Interviewer: What chemical problem does this site pose?

Designer: The target, a putative iron-only hydrogenase system regulator from the Terrabacteria group, presents largely hydrophobic strands interspersed with polar groups. A binder must cover that surface while compensating any polar groups it takes from water. All structures and binding outcomes here are computed, not measured.

Interviewer: The target sequence is MQSRVAVIGIIVEDPASVEALNELLHEFADIIIGRMGIPYHRRDISVISIAVDAPQDRTSALTGRIGALDGVSCRTAFSNLFFDAE

The starting 94-residue minibinder is GEYVLRAIANDGSARKVTLARKGERIIMIIEMYDADNLEEPSSTAVMTFKGPPPNALRNPKDLETLVEIAKLFIKVMADMVGGLEIVELKEEWV

Predicted starting complex, target first:
Amino acid sequence: MQSRVAVIGIIVEDPASVEALNELLHEFADIIIGRMGIPYHRRDISVISIAVDAPQDRTSALTGRIGALDGVSCRTAFSNLFFDAE
Amino acid sequence: GEYVLRAIANDGSARKVTLARKGERIIMIIEMYDADNLEEPSSTAVMTFKGPPPNALRNPKDLETLVEIAKLFIKVMADMVGGLEIVELKEEWV
């Protein structure tokens, strides 16, 4: 099974979900190769960006669980549009 | 040296992404600029990568991977935050 690098952008609109999100990211820490918070003052939202290096199934499990949190949404871009090989 | 990406979105806002070495790590510095003020960043963030070795910016394959990650961040964040498209992107060593 092959790993792919992906970028996951995460928007948190409901601060009550921050603790659950952080616990989830800790659970997947083995695949997270970079993480940053991006302040976006204009809309009173938290923006979190992570880079992961994982098999697709593992990345999909993470993004599915992030999307299931109340007031949290995410979008994923996979490097395979740039990498044809691994 | 540092590797810099500069992007303009369709609303005129800008992003500058710098890939640099800091100690034993590679970092990505993201600076975002509102369209009405391209002189001062409205937001700055830093990512520290756990995997790449400190000489990664001088290895063509490692650099290509880091640049791809930077481009993905630029595009994902522009789309998520405002539904924006990147209409210009330039790269250079500094």

How does a mutant with p.Leu72Tyr and p.Asp79Lys fare?

Designer: It is computed to be unfavorable, with no reliable placement on the target. Originally, the binder's helix sets Leu72 against target Val7, Ala77 and Ser79, and Asp79 salt-bridges target Arg75. Crowding or charge repulsion could be responsible.

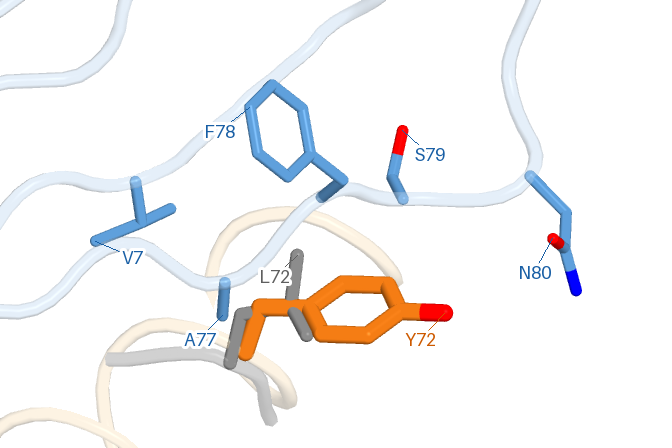
Binder p.Leu72Tyr, old side chain gray and new orange, with target residues including Val7, Ala77 and Ser79 in blue. Here and below, any dashes link polar atoms that lie close in one sampled model; some don't hold up in repeat predictions, and the text doesn't count them.

Interviewer: And p.Phe73His with p.Asp79Glu?

Designer: This pair is predicted to be advantageous and becomes the current lead. In the helix, Phe73 touched target Val7, Met36, Ser49, Ile50 and Ala51; histidine keeps Met36 and hydrogen-bonds to Ser49. Glutamate preserves the salt bridge to target Arg75. Neither substitution can take sole credit.

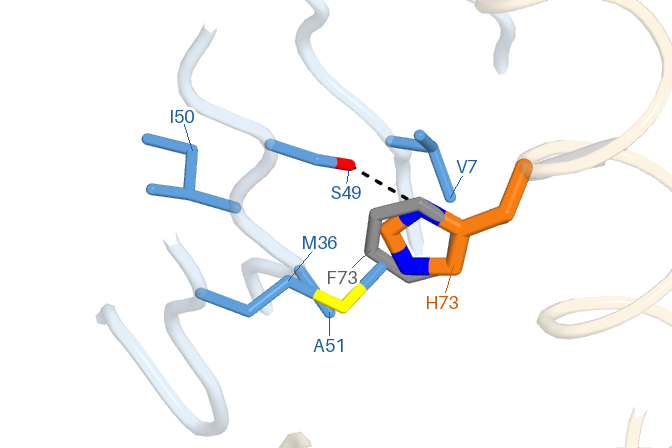
Binder p.Phe73His with target Val7, Met36 and Ser49.

Interviewer: What about p.Thr44Trp with p.Leu72Phe?

Designer: They are predicted to be severely damaging, leaving no trustworthy bound model. The binder's strand residue Thr44 only grazed target Pro39, while Leu72 lay against the target's strands. Either aromatic replacement may be too bulky.

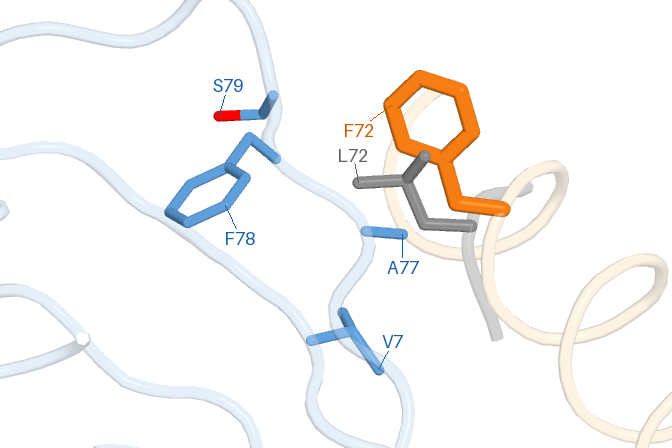
Binder p.Leu72Phe with target Val7, Ala77 and Ser79.

Interviewer: What does p.Thr65Val do?

Designer: It is predicted to be tolerated, without gain, so threonine stays. Valine at this helix position still touches target Leu81 and Phe83 but cannot hydrogen-bond to the Phe82 backbone, suggesting that bond is dispensable.

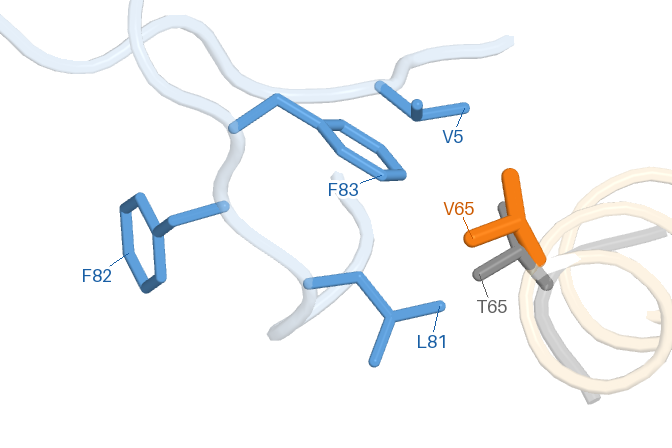
Binder p.Thr65Val with target Leu81, Phe82 and Phe83.

Interviewer: And p.Glu68Lys, a helical turn along?

Designer: The charge reversal is computed to be unfavorable. Glutamate touched target Ser79 and Leu81; lysine retains only Leu81. Binder Lys50 and Asp62 also lose hydrogen bonds to the target backbone, which may contribute.

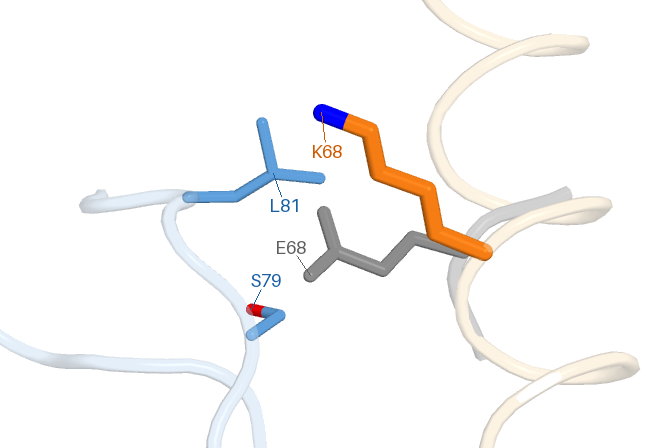
Binder p.Glu68Lys with target Ser79 and Leu81.

Interviewer: How about p.Met80Ser?

Designer: It is predicted to be damaging. Methionine reaches from the helix across target Gly9, Ile10, Ile11, Cys74 and Arg75. Serine reaches only Ile11, probably leaving hydrophobic surface uncovered.

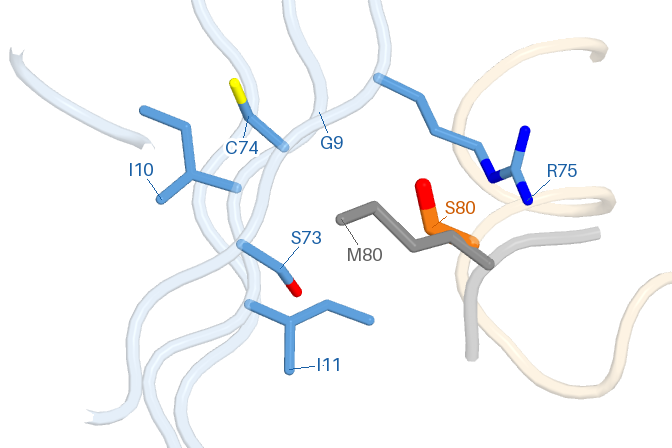
Binder p.Met80Ser with target Gly9, Ile11 and Cys74.

Interviewer: And next door, p.Val81Trp?

Designer: That mutant is computed to be unfavorable. Tryptophan keeps valine's contacts with target Tyr40 and Val47 and adds Ile38, but its large, rigid rings may fit awkwardly.

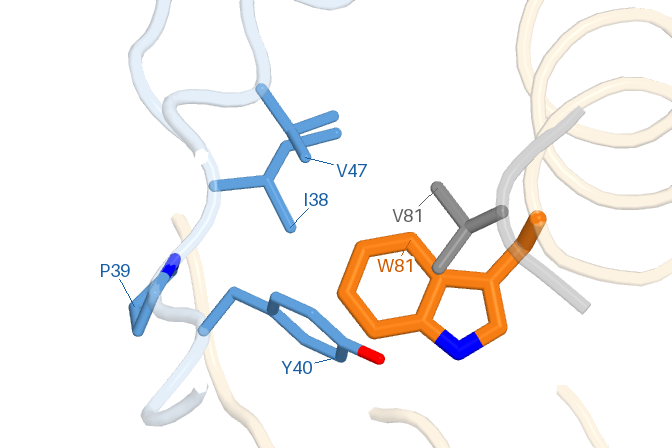
Binder p.Val81Trp with target Ile38, Tyr40 and Val47.

Interviewer: What happens with p.His73Val?

Designer: It is computed to be neutral, and histidine stays. Valine trades the contact with target Met36 and the hydrogen bond to Ser49 for packing against Val7. Nearby binder residues repack, perhaps compensating.

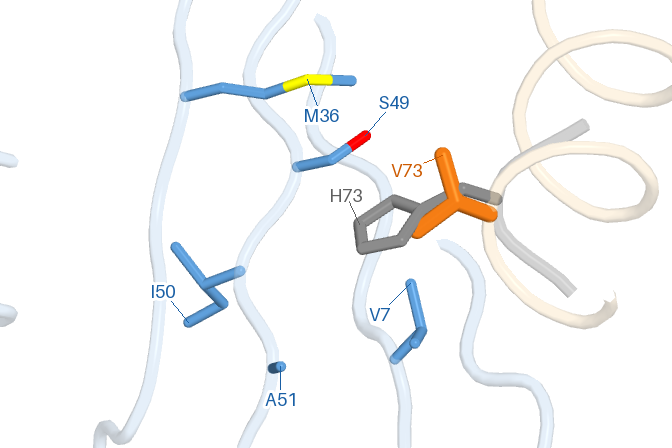
Binder p.His73Val with target Val7, Met36 and Ser49.

Interviewer: And p.Val81Leu?

Designer: Leucine is computed to be favorable and joins the current lead. Like valine, it touches target Tyr40 and Val47, perhaps more snugly. The contacts lost elsewhere match those lost with tryptophan, so they cannot explain the opposite outcomes.

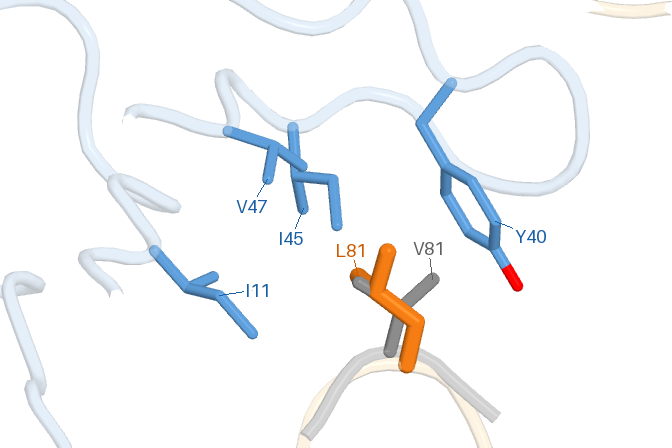
Binder p.Val81Leu with target Tyr40 and Val47.

Interviewer: What of p.Glu64Arg with p.Glu79Gln?

Designer: Together these helix substitutions are predicted to be damaging. Arginine largely gives up glutamate's contact with target Leu81. Glutamine still touches target Arg75 but, being uncharged, forms no salt bridge. Either loss could matter.

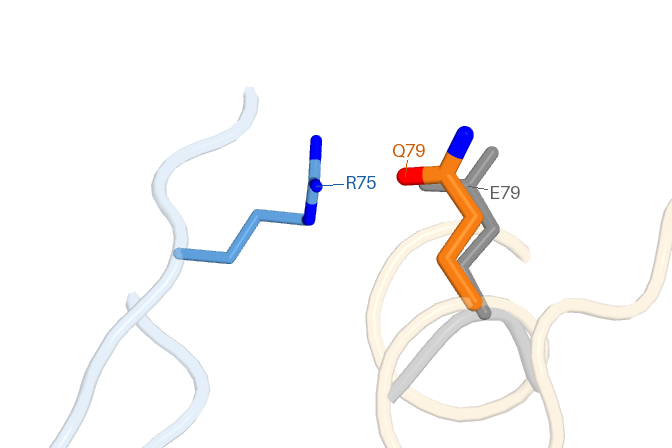
Binder p.Glu79Gln with target Arg75.

Interviewer: How does p.Ile30Ser fare?

Designer: It is predicted to be strongly advantageous and enters the current lead. Both side chains touch target Met36 from the binder's third strand, so the contacts don't explain the gain. A smaller residue might relieve crowding.

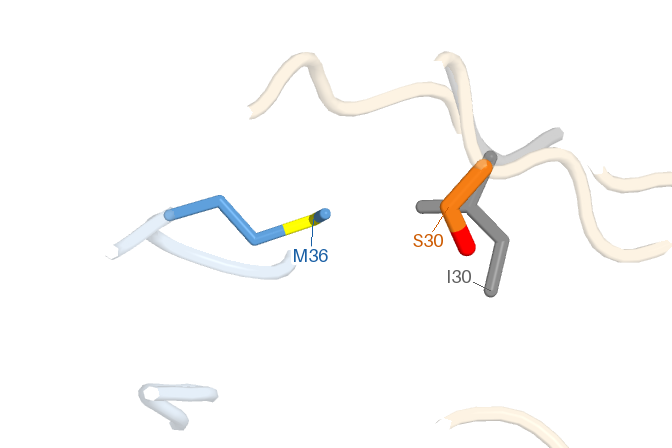
Binder p.Ile30Ser with target Met36.

Interviewer: And p.Met32Ile with p.Pro52Phe?

Designer: The pair is predicted to be tolerated, but offers no gain and is not kept. Binder strand position 32 loses faint contact with target Ile38 and Pro39, while loop position 52 begins to brush target Ile33. Both seem peripheral.

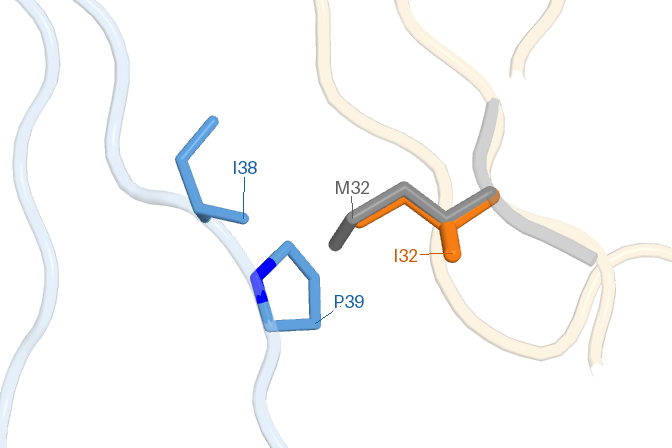
Binder p.Met32Ile with target Ile38 and Pro39.

Interviewer: What about p.Val46Glu?

Designer: Its effect is computed to be negligible, so valine remains. On the binder's fourth strand, either residue merely skims target Arg35 and Met36, and glutamate gains no salt bridge.

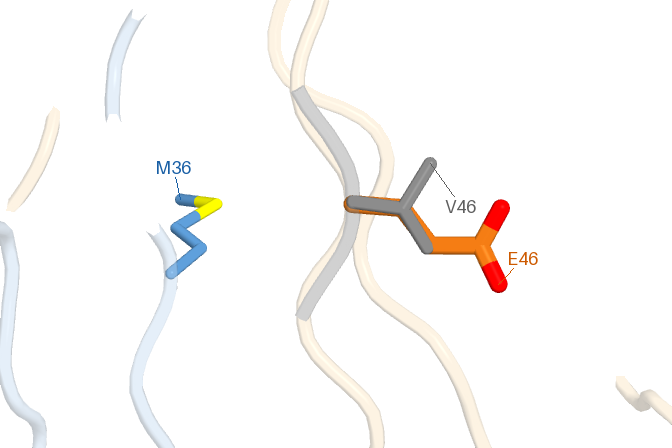
Binder p.Val46Glu with target Met36.

Interviewer: And p.Val46Tyr?

Designer: Tyrosine is computed to be unfavorable. Its own contacts stay just as faint, but binder Met47 loses target Ile50, so the ring may disturb packing indirectly.

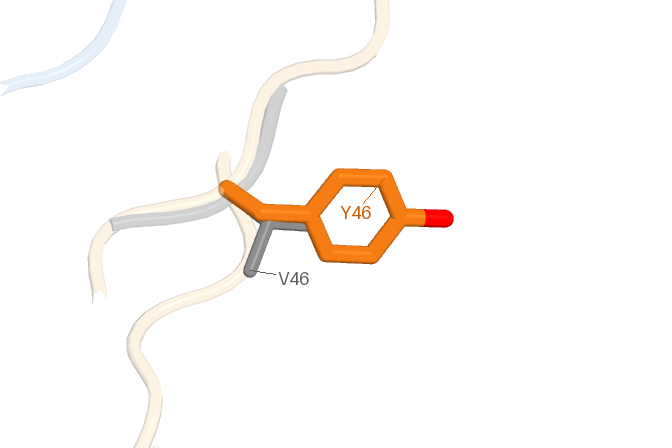
Binder p.Val46Tyr in close-up.

Interviewer: How do p.Thr65Met and p.Glu68Tyr do together?

Designer: They are predicted to be tolerated, leaving the current lead unchanged. Binder position 65 switches from target Phe83 to Val5, while tyrosine loses target Ser79 and scarcely reaches Leu81. Gains and losses may cancel.

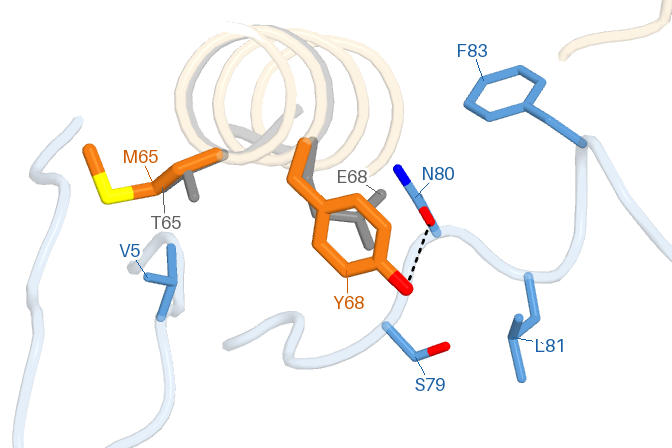
Binder p.Thr65Met and p.Glu68Tyr with target Val5, Ser79, Leu81 and Phe83.

Interviewer: And p.Asp34Tyr with p.Ala45Leu?

Designer: This mutant is computed to be highly unfavorable. Binder loop position 34 loses its marginal contact with target Arg42. On the fourth strand, alanine touched target Met36 and Ile38; leucine keeps only Met36, and binder Ser43 loses its hydrogen bond to the target's Pro39 backbone. Leucine may push the strand away, though its effect is not isolated.

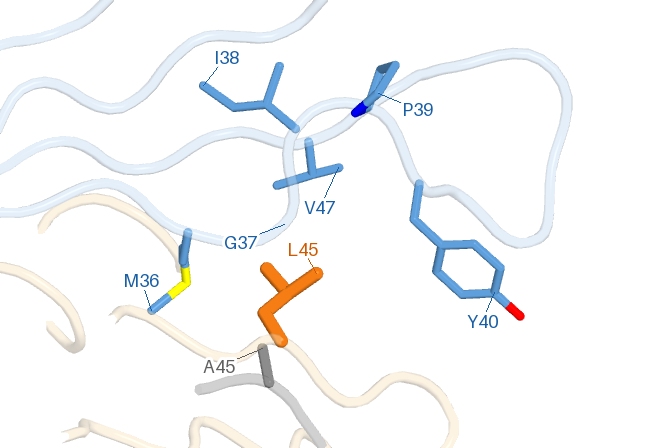
Binder p.Ala45Leu with target Met36, Ile38 and Pro39.

Interviewer: What does p.Met47Gln do?

Designer: It is predicted to be damaging. From the same strand, methionine covers target Gly34, Arg35, Met36, Ile50 and Ala51. Glutamine hydrogen-bonds to the Arg35 backbone but loses Ile50 and Ala51. The new bond apparently cannot repay the lost hydrophobic packing.

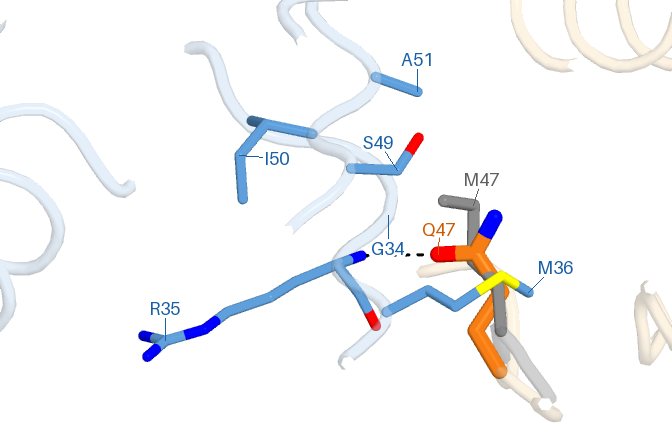
Binder p.Met47Gln with target Arg35, Ile50 and Ala51.

Interviewer: And p.Ala45Met with p.Met47Phe?

Designer: That combination is predicted to be severely damaging. Both positions keep their target partners, but binder Ser30 loses target Met36, and binder Ser43 and Lys50 lose hydrogen bonds to the target backbone at Pro39 and Ala29. The added bulk plausibly wedges the surfaces apart.

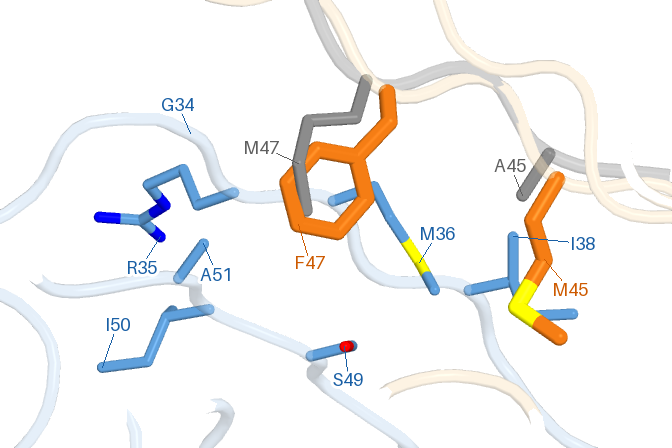
Binder p.Ala45Met and p.Met47Phe with target Met36, Ile38 and Ile50.

Interviewer: Which design ranks best overall?

Designer: The one carrying p.Ile30Ser, p.Phe73His, p.Asp79Glu and p.Val81Leu, which is computed to be far more favorable than the start.

Its sequence is GEYVLRAIANDGSARKVTLARKGERIIMISEMYDADNLEEPSSTAVMTFKGPPPNALRNPKDLETLVEIAKLHIKVMAEMLGGLEIVELKEEWV

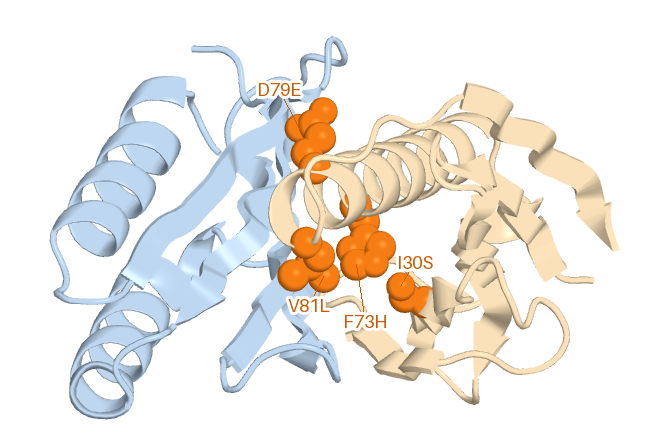
The final complex, target pale blue and binder pale orange, with side chains that differ from the start as orange spheres.

Interviewer: So what does this target want from a binder?

Designer: Along the binder's helix, the predictions favor nonaromatic hydrophobic side chains: Leu72 against target Val7 and Ala77, Met80 across target Gly9 to Ile11, and Leu81 against target Tyr40 and Val47. They also favor an acid at binder position 79 facing target Arg75, although that evidence, like that for Leu72, comes from paired substitutions. Position 73 accepts histidine or valine, and 68 does better with glutamate than lysine.

On the binder's strands, around target Met36, they favor a small Ser30, a flexible, hydrophobic Met47 and probably a small Ala45, with binder Ser43 and loop residue Lys50 hydrogen-bonding to the target backbone. They disfavor polar replacements for binder Met47 or Met80, large rings at 46 and 81, and combinations that add bulk at 45 or 72.